# Editing a nanobody against an Erythrobacteraceae SRPBCC domain-containing protein

The site on this SRPBCC domain-containing protein from Erythrobacteraceae posed a mixed chemical problem. A binder had to cover aromatic and aliphatic side chains on a helix and nearby loops while accommodating an adjacent loop rich in polar and charged residues.

Target: MSHTIRTQIEIDAPKERIWDILVDLDRYHEWNPFITDARGRIAPGATFEVRPRTDSGKRHVFVPQVTDYREHREFTWTGAFYFRWIALGDHTFRLTELENGRVRVDHDERIYGFAAPLLYLLTKEQIMTGFEAMNAALKTRAETIDGSAPQ

Starting nanobody: QVQLQESGGGLVQAGSSLRLACAATGSLGKLVFIGWYRQAPGKQRGMVAIILGDGNTKYADSVKGRFTISRDNAKNTVYLQMNSLKPEDTATYYCHALLVSLYRYGPDFSPYWGQGTQVTVSS

This is the structural model for those sequences.
Amino acid sequence: MSHTIRTQIEIDAPKERIWDILVDLDRYHEWNPFITDARGRIAPGATFEVRPRTDSGKRHVFVPQVTDYREHREFTWTGAFYFRWIALGDHTFRLTELENGRVRVDHDERIYGFAAPLLYLLTKEQIMTGFEAMNAALKTRAETIDGSAPQ
Amino acid sequence: QVQLQESGGGLVQAGSSLRLACAATGSLGKLVFIGWYRQAPGKQRGMVAIILGDGNTKYADSVKGRFTISRDNAKNTVYLQMNSLKPEDTATYYCHALLVSLYRYGPDFSPYWGQGTQVTVSS
């Protein structure tokens, strides 16, 4: 059985602008309510640190690696749910240009490994909520004309 | 606020059995796993046996068939039955638990470790 969390949003902005926002981890703290502490840039084979914001005050450092990269189309990062033997997650963003000039962003996480069924059950609602918050914030930033030249 | 307290370690001869216990205090909420790790001198700490929150178990290859992990939910305690002990099993044994907390934007993982109990197996 597949253990995949799937979200999507339509954004009225060019795919290149949406892509540039997504790959620039250094600026996530400016807009992203889910991933607030990240550094670097999404690039083939890159590893980086990602810290989702939580209200507990505890910080779990997530260290994924980019495992698929197709510029302006799709990228995936793969990371461990705590230890690799517990479970892995493939976190994907996919951009599809629509006939009306808008872009559909698919934002998915595939969870696999020994503890995947349990982790999916325990976490899917909260991960989905976080993805939806991030999707909405991405839409706002991408559709904001003044946001095209962040400082 | 979870605390883990190990007991049951000691010095035994090869071929003997021991039973370790890990008593958890506090809420085990949304449990990902609880179980046992060990560290021998000069080696890294490694997984021995764990139980997932859904009851599935996992063992290190070196202990399969000899060690059995079990959980008593009423006593909030996890046991490691160690049979046919070998000198290679000599190590400090640590109870380890991973919990997940659920918050507005996603899960947060909290690891807990006990202070350890020594198991020494003489030849």

All structures were computed, and each change in binding reflects a predicted assessment of the interface rather than a measurement. Numbering is sequential along each chain. Every design was made by editing the nanobody's best sequence so far, the incumbent.

## 1. p.Pro107Tyr

Of the starting nanobody and the p.Pro107Tyr variant, the better predicted binder was the variant. In CDR3, Pro107 had rested against target Thr123 and Ile127. Tyrosine kept these partners and reached target Phe62 and Phe81, suggesting that its ring filled hydrophobic space beyond proline's reach. Although binder Val100 lost target Leu122, this design became the incumbent.

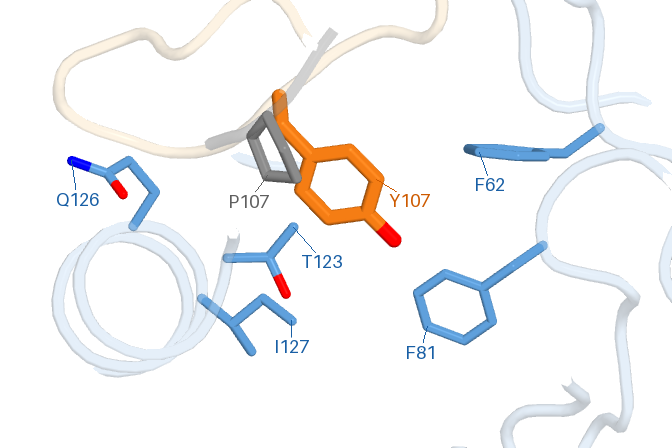
The p.Pro107Tyr edit near target Phe62, Phe81, Thr123 and Ile127, with the old side chain gray, the new one orange and target residues blue. The close-ups each come from a single predicted structure, whose polar contacts are dashed; a bond that most other predictions lack is treated as absent in the text.

## 2. p.Tyr105Lys, p.Tyr107Phe

Carrying p.Tyr105Lys and p.Tyr107Phe, the nanobody was predicted to bind much like the incumbent. Tyr105 had spanned target Pro33, Phe34, Thr129, Gly130 and Ala133, of which lysine retained only Ala133. Phe107 kept tyrosine's partners except target Phe62. The contacts did not explain why these losses cost so little. Neither edit was kept.

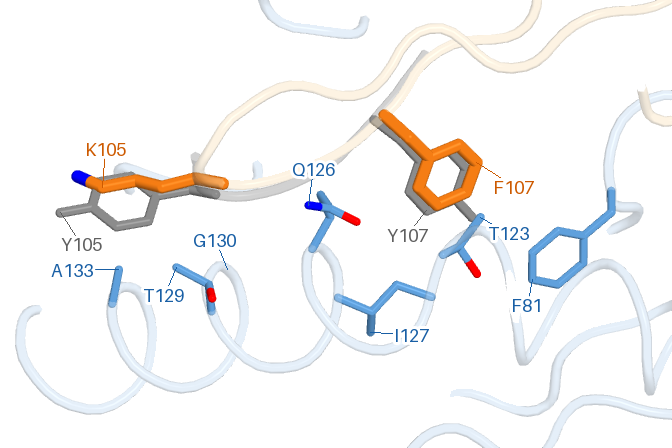
The p.Tyr105Lys and p.Tyr107Phe edits with target Phe81, Thr123, Ile127 and Ala133.

## 3. p.Asp108Asn

The p.Asp108Asn variant and the incumbent were predicted to bind about equally. Asp108, in CDR3, had lain against target Arg59, whereas neutral asparagine only grazed that residue and its loop. The aspartate's charge apparently contributed little, and the incumbent stood.

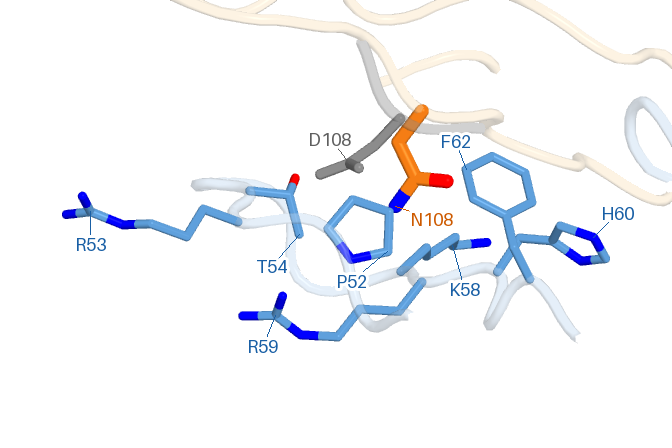
The p.Asp108Asn edit beside target Pro52, Thr54, Lys58, Arg59 and His60.

## 4. p.Asp108Glu

For predicted binding, p.Asp108Glu made little difference. The longer acid gave up aspartate's contact with target Arg59 and merely brushed target Thr54, Ser56 and Lys58. Extra reach alone yielded no steady interaction, and the edit was set aside.

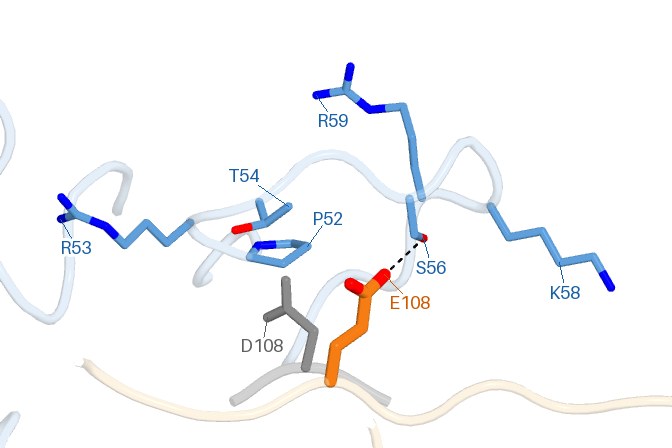
The p.Asp108Glu edit beside target Thr54, Ser56, Lys58 and Arg59.

## 5. p.Asp108Glu, p.Pro111Ile

In predicted binding, p.Asp108Glu with p.Pro111Ile was an improvement over the incumbent. Glu108 now formed a salt bridge with target Arg59, hydrogen-bonded to the backbone of target Arg53 and lay against target Pro52. Ile111 kept proline's contact with target Tyr82, added target His60 and made a backbone hydrogen bond with target Lys58.

Unlike proline, isoleucine has a backbone NH, which may have helped align CDR3 with the target loop. Since Glu108 alone had been neutral, the gain appeared to need Ile111, alone or in cooperation with it. Both edits were carried forward.

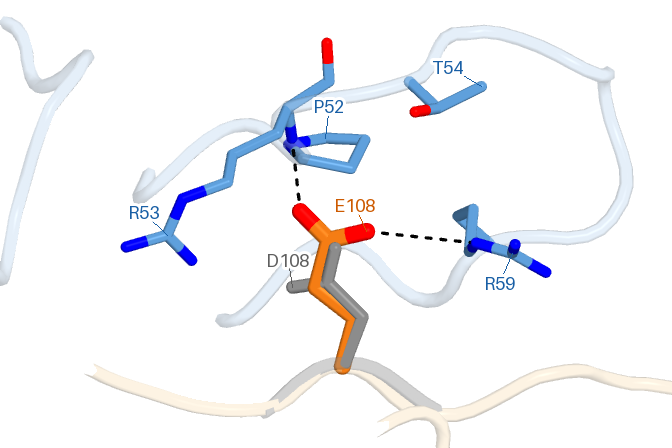
The p.Asp108Glu edit with target Pro52, Arg53, Thr54 and Arg59.

## 6. p.Ile50Phe, p.Leu52His, p.Asp54Phe, p.Ile111Tyr

Between the incumbent and the variant with p.Ile50Phe, p.Leu52His, p.Asp54Phe and p.Ile111Tyr, the incumbent was by far the better predicted binder. In CDR2, Phe50 still met target Trp85, His52 added target Leu118 to Phe114 and Ala115, and Phe54 extended from target Leu118 to Leu121. Tyr111 kept its backbone bond and target Tyr82 but traded target His60 for packing against Lys58 and Arg59. The added rings may have fitted poorly, though the largely preserved contacts identified no cause.

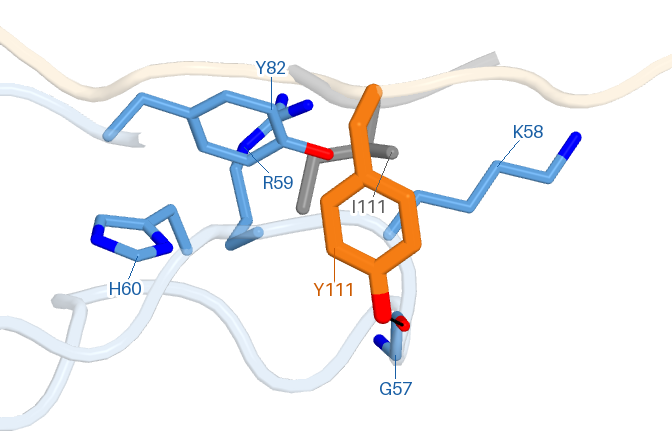
The p.Ile111Tyr edit with target Lys58, Arg59, His60 and Tyr82.

## 7. p.Asp54Asn, p.Tyr103Leu, p.Phe109Leu, p.Ser110Glu

Carrying p.Asp54Asn, p.Tyr103Leu, p.Phe109Leu and p.Ser110Glu, the nanobody was predicted to bind better than the incumbent. Asn54 and Leu103 retained their predecessors' partners, target Leu118 and Arg53 respectively. Leu109 kept the backbone bond to target His60 and contact with Phe81, while exchanging target Leu119 for Phe62. Glu110 replaced serine's hydrogen bond to target Arg59 with a salt bridge.

Elsewhere, binder Gly106 gained a backbone bond with target Gln126. Better charge pairing and removal of an acid beside a leucine were plausible contributors, but no edit was isolated. All four entered the incumbent.

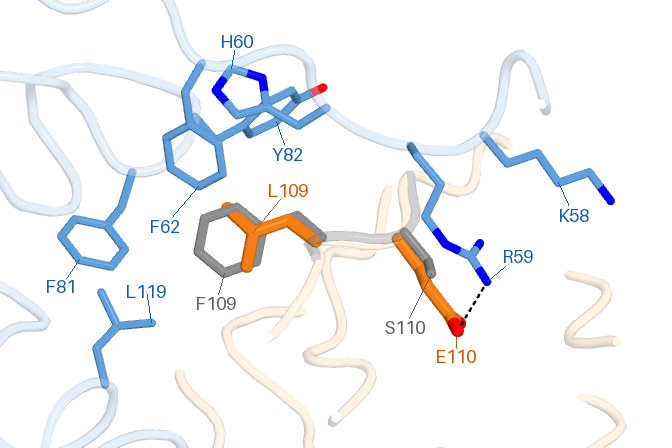
The p.Phe109Leu and p.Ser110Glu edits with target Arg59, His60, Phe62, Phe81 and Leu119.

## 8. p.His96Val, p.Val100Glu

Against the incumbent, the variant with p.His96Val and p.Val100Glu was predicted to bind far more weakly. His96 had packed against and hydrogen-bonded to target Tyr82, whereas valine found no steady partner. Val100 had met target Leu122 and Thr123, but glutamate only skimmed Leu122, and the pose shifted. Either the missing hydrogen bond or a charge on the hydrophobic helix face could have been responsible. Both edits were discarded.

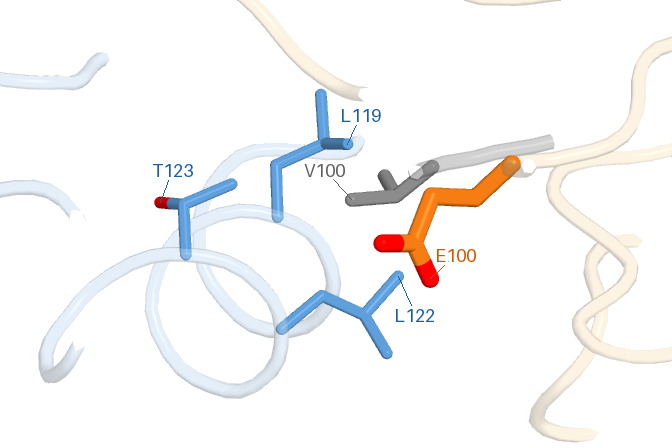
The p.Val100Glu edit beside target Leu119, Leu122 and Thr123.

## 9. p.Leu31Pro, p.Leu109Phe, p.Glu110Ser, p.Ile111Gly

Together, p.Leu31Pro, p.Leu109Phe, p.Glu110Ser and p.Ile111Gly were a large loss for predicted binding. In CDR1, proline lacked even leucine's faint contact with the target helix. Phe109 kept its backbone bond but lost target Phe62, and Ser110 gave up the salt bridge to target Arg59. Gly111 lost the backbone bond with target Lys58 and scarcely reached Tyr82. Flexible glycine may have loosened this stretch of CDR3, although the edits could not be separated. None was retained.

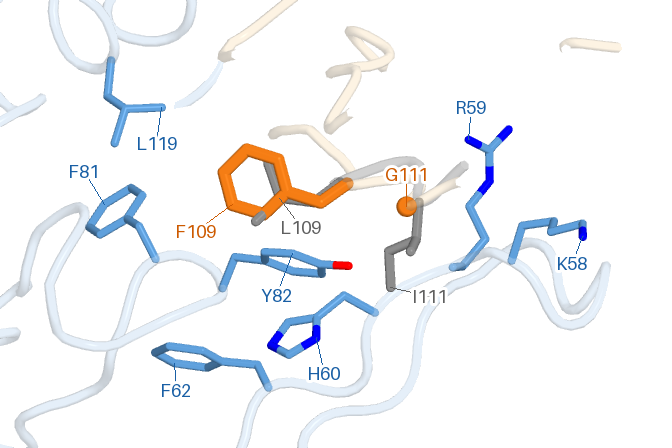
The p.Leu109Phe and p.Ile111Gly edits with target Lys58, His60, Phe62, Phe81 and Tyr82.

## 10. p.Leu98Met

In predicted binding, p.Leu98Met was neither a gain nor a loss. Methionine preserved leucine's contact with target Tyr82 and also reached target Ile86, while binder Tyr105 lost target Phe34. Either nonpolar chain seemed to suit this CDR3 position, and Leu98 stayed.

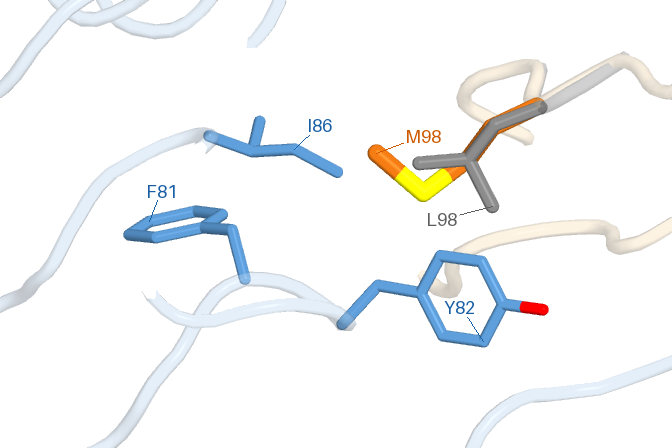
The p.Leu98Met edit with target Phe81, Tyr82 and Ile86.

## 11. p.His96Trp, p.Leu102Tyr, p.Gly106Leu, p.Leu109Thr

Of the incumbent and the variant with p.His96Trp, p.Leu102Tyr, p.Gly106Leu and p.Leu109Thr, the predictions strongly favored the incumbent. The pose shifted, with Trp96 meeting target Trp85 instead of Tyr82, and Tyr102 meeting target Thr123 instead of Gln126. Leu106 and Thr109 lost the backbone bonds to target Gln126 and His60, respectively, and made only glancing contacts. Binder Phe33 and Leu98 also left target Tyr82. Added bulk and a smaller, polar residue at 109 may have jointly unseated CDR3.

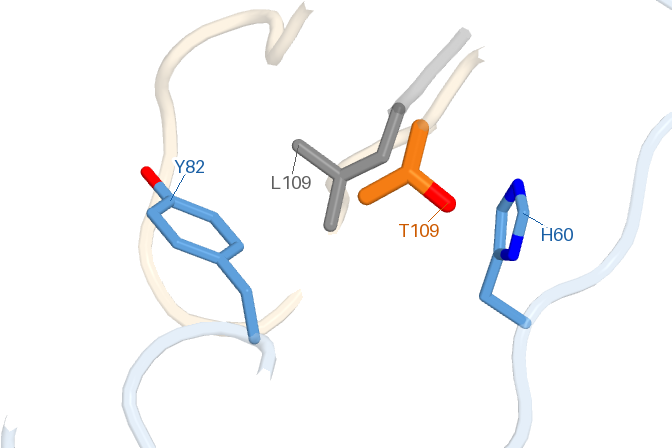
The p.Leu109Thr edit near target His60 and Tyr82, with the old binder laid onto the new pose.

## 12. p.Gly106His

With p.Gly106His, the nanobody was expected to bind much like the incumbent. Histidine lost glycine's backbone bond with target Gln126 but lay against target Phe34 and Arg53. The backbones of binder Leu103 and Arg104 bonded to Gln126 instead, perhaps compensating. The position evidently had room for a side chain, but Gly106 remained.

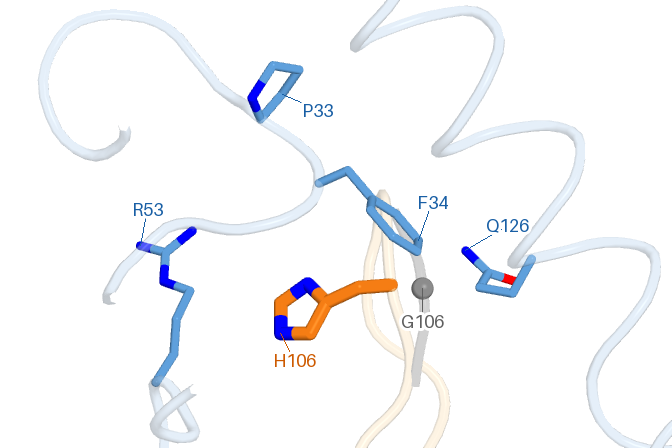
The p.Gly106His edit with target Pro33, Phe34, Arg53 and Gln126.

## 13. p.Leu98Gln, p.Gly106Asn

Relative to the incumbent, the variant with p.Leu98Gln and p.Gly106Asn was predicted to bind much more weakly. Gln98 still touched target Tyr82, but binder Phe33 and His96 no longer did. Asn106 exchanged the backbone bond with target Gln126 for contact with target Phe34 and Ile127 and a hydrogen bond to target Glu109. Polar amides may have been ill suited to these nonpolar surroundings, though neither was tested alone. The incumbent was unchanged.

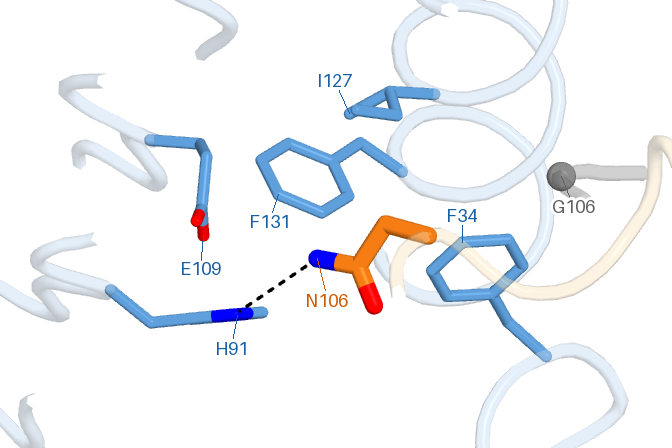
The p.Gly106Asn edit near target Phe34, Glu109 and Ile127, with the old binder laid onto the new pose.

## 14. p.Val32Pro, p.Lys58Arg, p.Leu98Glu, p.Glu108Ser

The combination of p.Val32Pro, p.Lys58Arg, p.Leu98Glu and p.Glu108Ser was a severe loss for predicted binding. No reliable placement of the nanobody emerged, so new contacts could not be assigned. In the incumbent, Val32 had met target Leu119, binder Lys58 had met target Trp85 and Phe114, Leu98 had met target Tyr82, and Glu108 had paired with target Arg59. Moving an acid from a basic partner to an aromatic one may have contributed. All four edits were dropped.

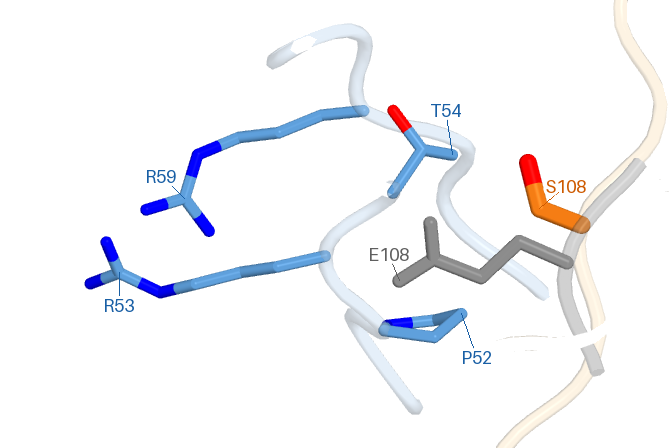
The p.Glu108Ser edit with target Pro52, Arg53, Thr54 and Arg59.

## 15. p.Phe33Leu, p.Tyr107His, p.Glu110Pro, p.Ile111Leu

In predicted binding, p.Phe33Leu, p.Tyr107His, p.Glu110Pro and p.Ile111Leu were together a long step backward. In a shifted pose, Leu33 kept target Ile86 but lost Tyr82. His107 left tyrosine's hydrophobic partners and only grazed target Pro52. Pro110 lost the salt bridge to target Arg59, and Leu111 kept target Tyr82 without the backbone bond to target Lys58. Packing and polar pairing failed together, so no edit could be singled out, and none was kept.

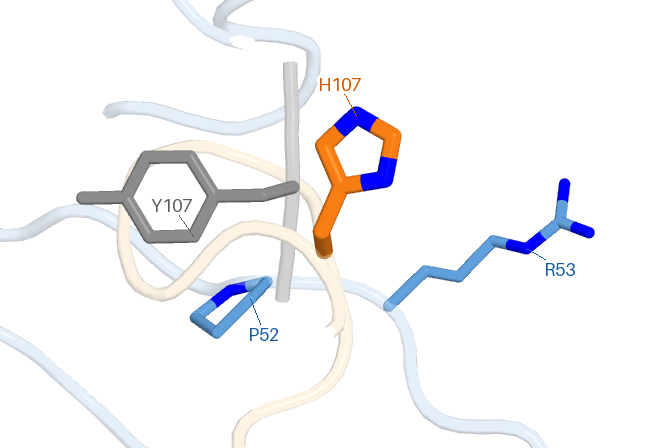
The p.Tyr107His edit near target Pro52 and Arg53, with the old binder laid onto the new pose.

## 16. p.Tyr107Asp

Of the incumbent and the p.Tyr107Asp variant, the incumbent was much the stronger predicted binder. Aspartate abandoned target Phe62, Phe81, Thr123 and Ile127 for target Pro52 and a salt bridge with Arg59. Binder Tyr105 lost target Pro33, Gly130 and Ala133, and binder Arg104 approached the like-charged target Arg53. The new ion pair apparently could not replace a ring seated among hydrophobic residues.

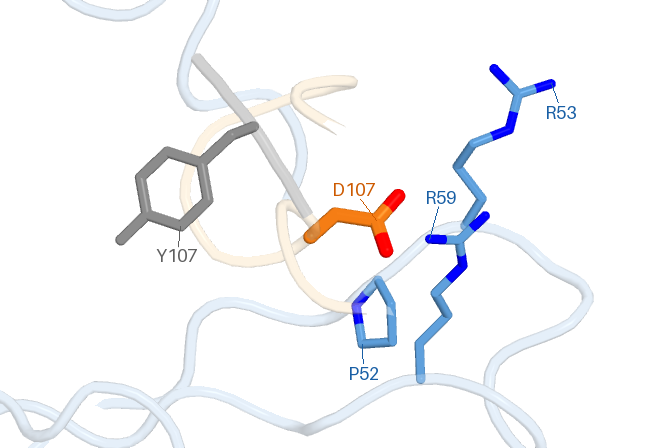
The p.Tyr107Asp edit near target Pro52, Arg53 and Arg59, with the old binder laid onto the new pose.

## What the target favored

Design 7 was the best overall, with a confidently modelled interface and far better predicted binding than the start. It carried p.Asp54Asn, p.Tyr103Leu, p.Pro107Tyr, p.Asp108Glu, p.Phe109Leu, p.Ser110Glu and p.Pro111Ile.

Final nanobody: QVQLQESGGGLVQAGSSLRLACAATGSLGKLVFIGWYRQAPGKQRGMVAIILGNGNTKYADSVKGRFTISRDNAKNTVYLQMNSLKPEDTATYYCHALLVSLLRYGYELEIYWGQGTQVTVSS

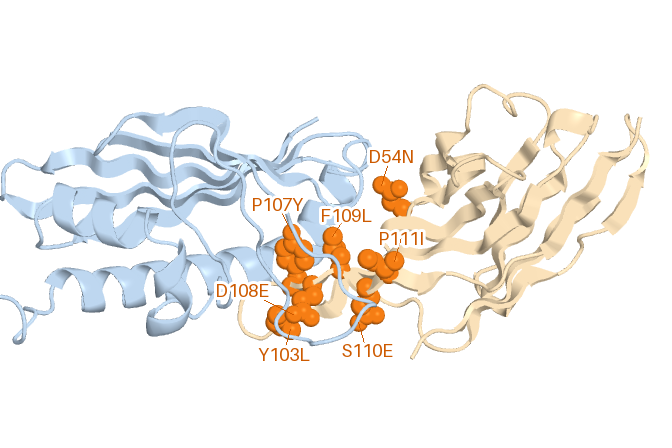
The whole final complex, with the target pale blue, the binder pale orange and side chains that differ from the start as orange spheres.

The predictions favored an interface led by CDR3. The clearest preference was a large hydrophobic ring at binder position 107, against target Phe62, Phe81, Thr123 and Ile127. Beside it, the best design paired Glu108 and Glu110 with target Arg59, while Leu109 and Ile111 combined aliphatic packing with backbone bonds to target His60 and Lys58. These four residues were supported only in combinations.

Binder Phe33, His96 and a nonpolar residue at 98 surrounded target Tyr82. Val32 and Val100 covered the target helix, and CDR2 met target Trp85, Phe114 and Leu118. Positions 105 and 106 tolerated some change.

The predictions argued most directly against an acid at 107. Less conclusively, they disfavored combinations that put polar residues at 98 or 100, replaced His96, added rings to CDR2, or disturbed the backbone pairing from 109 to 111.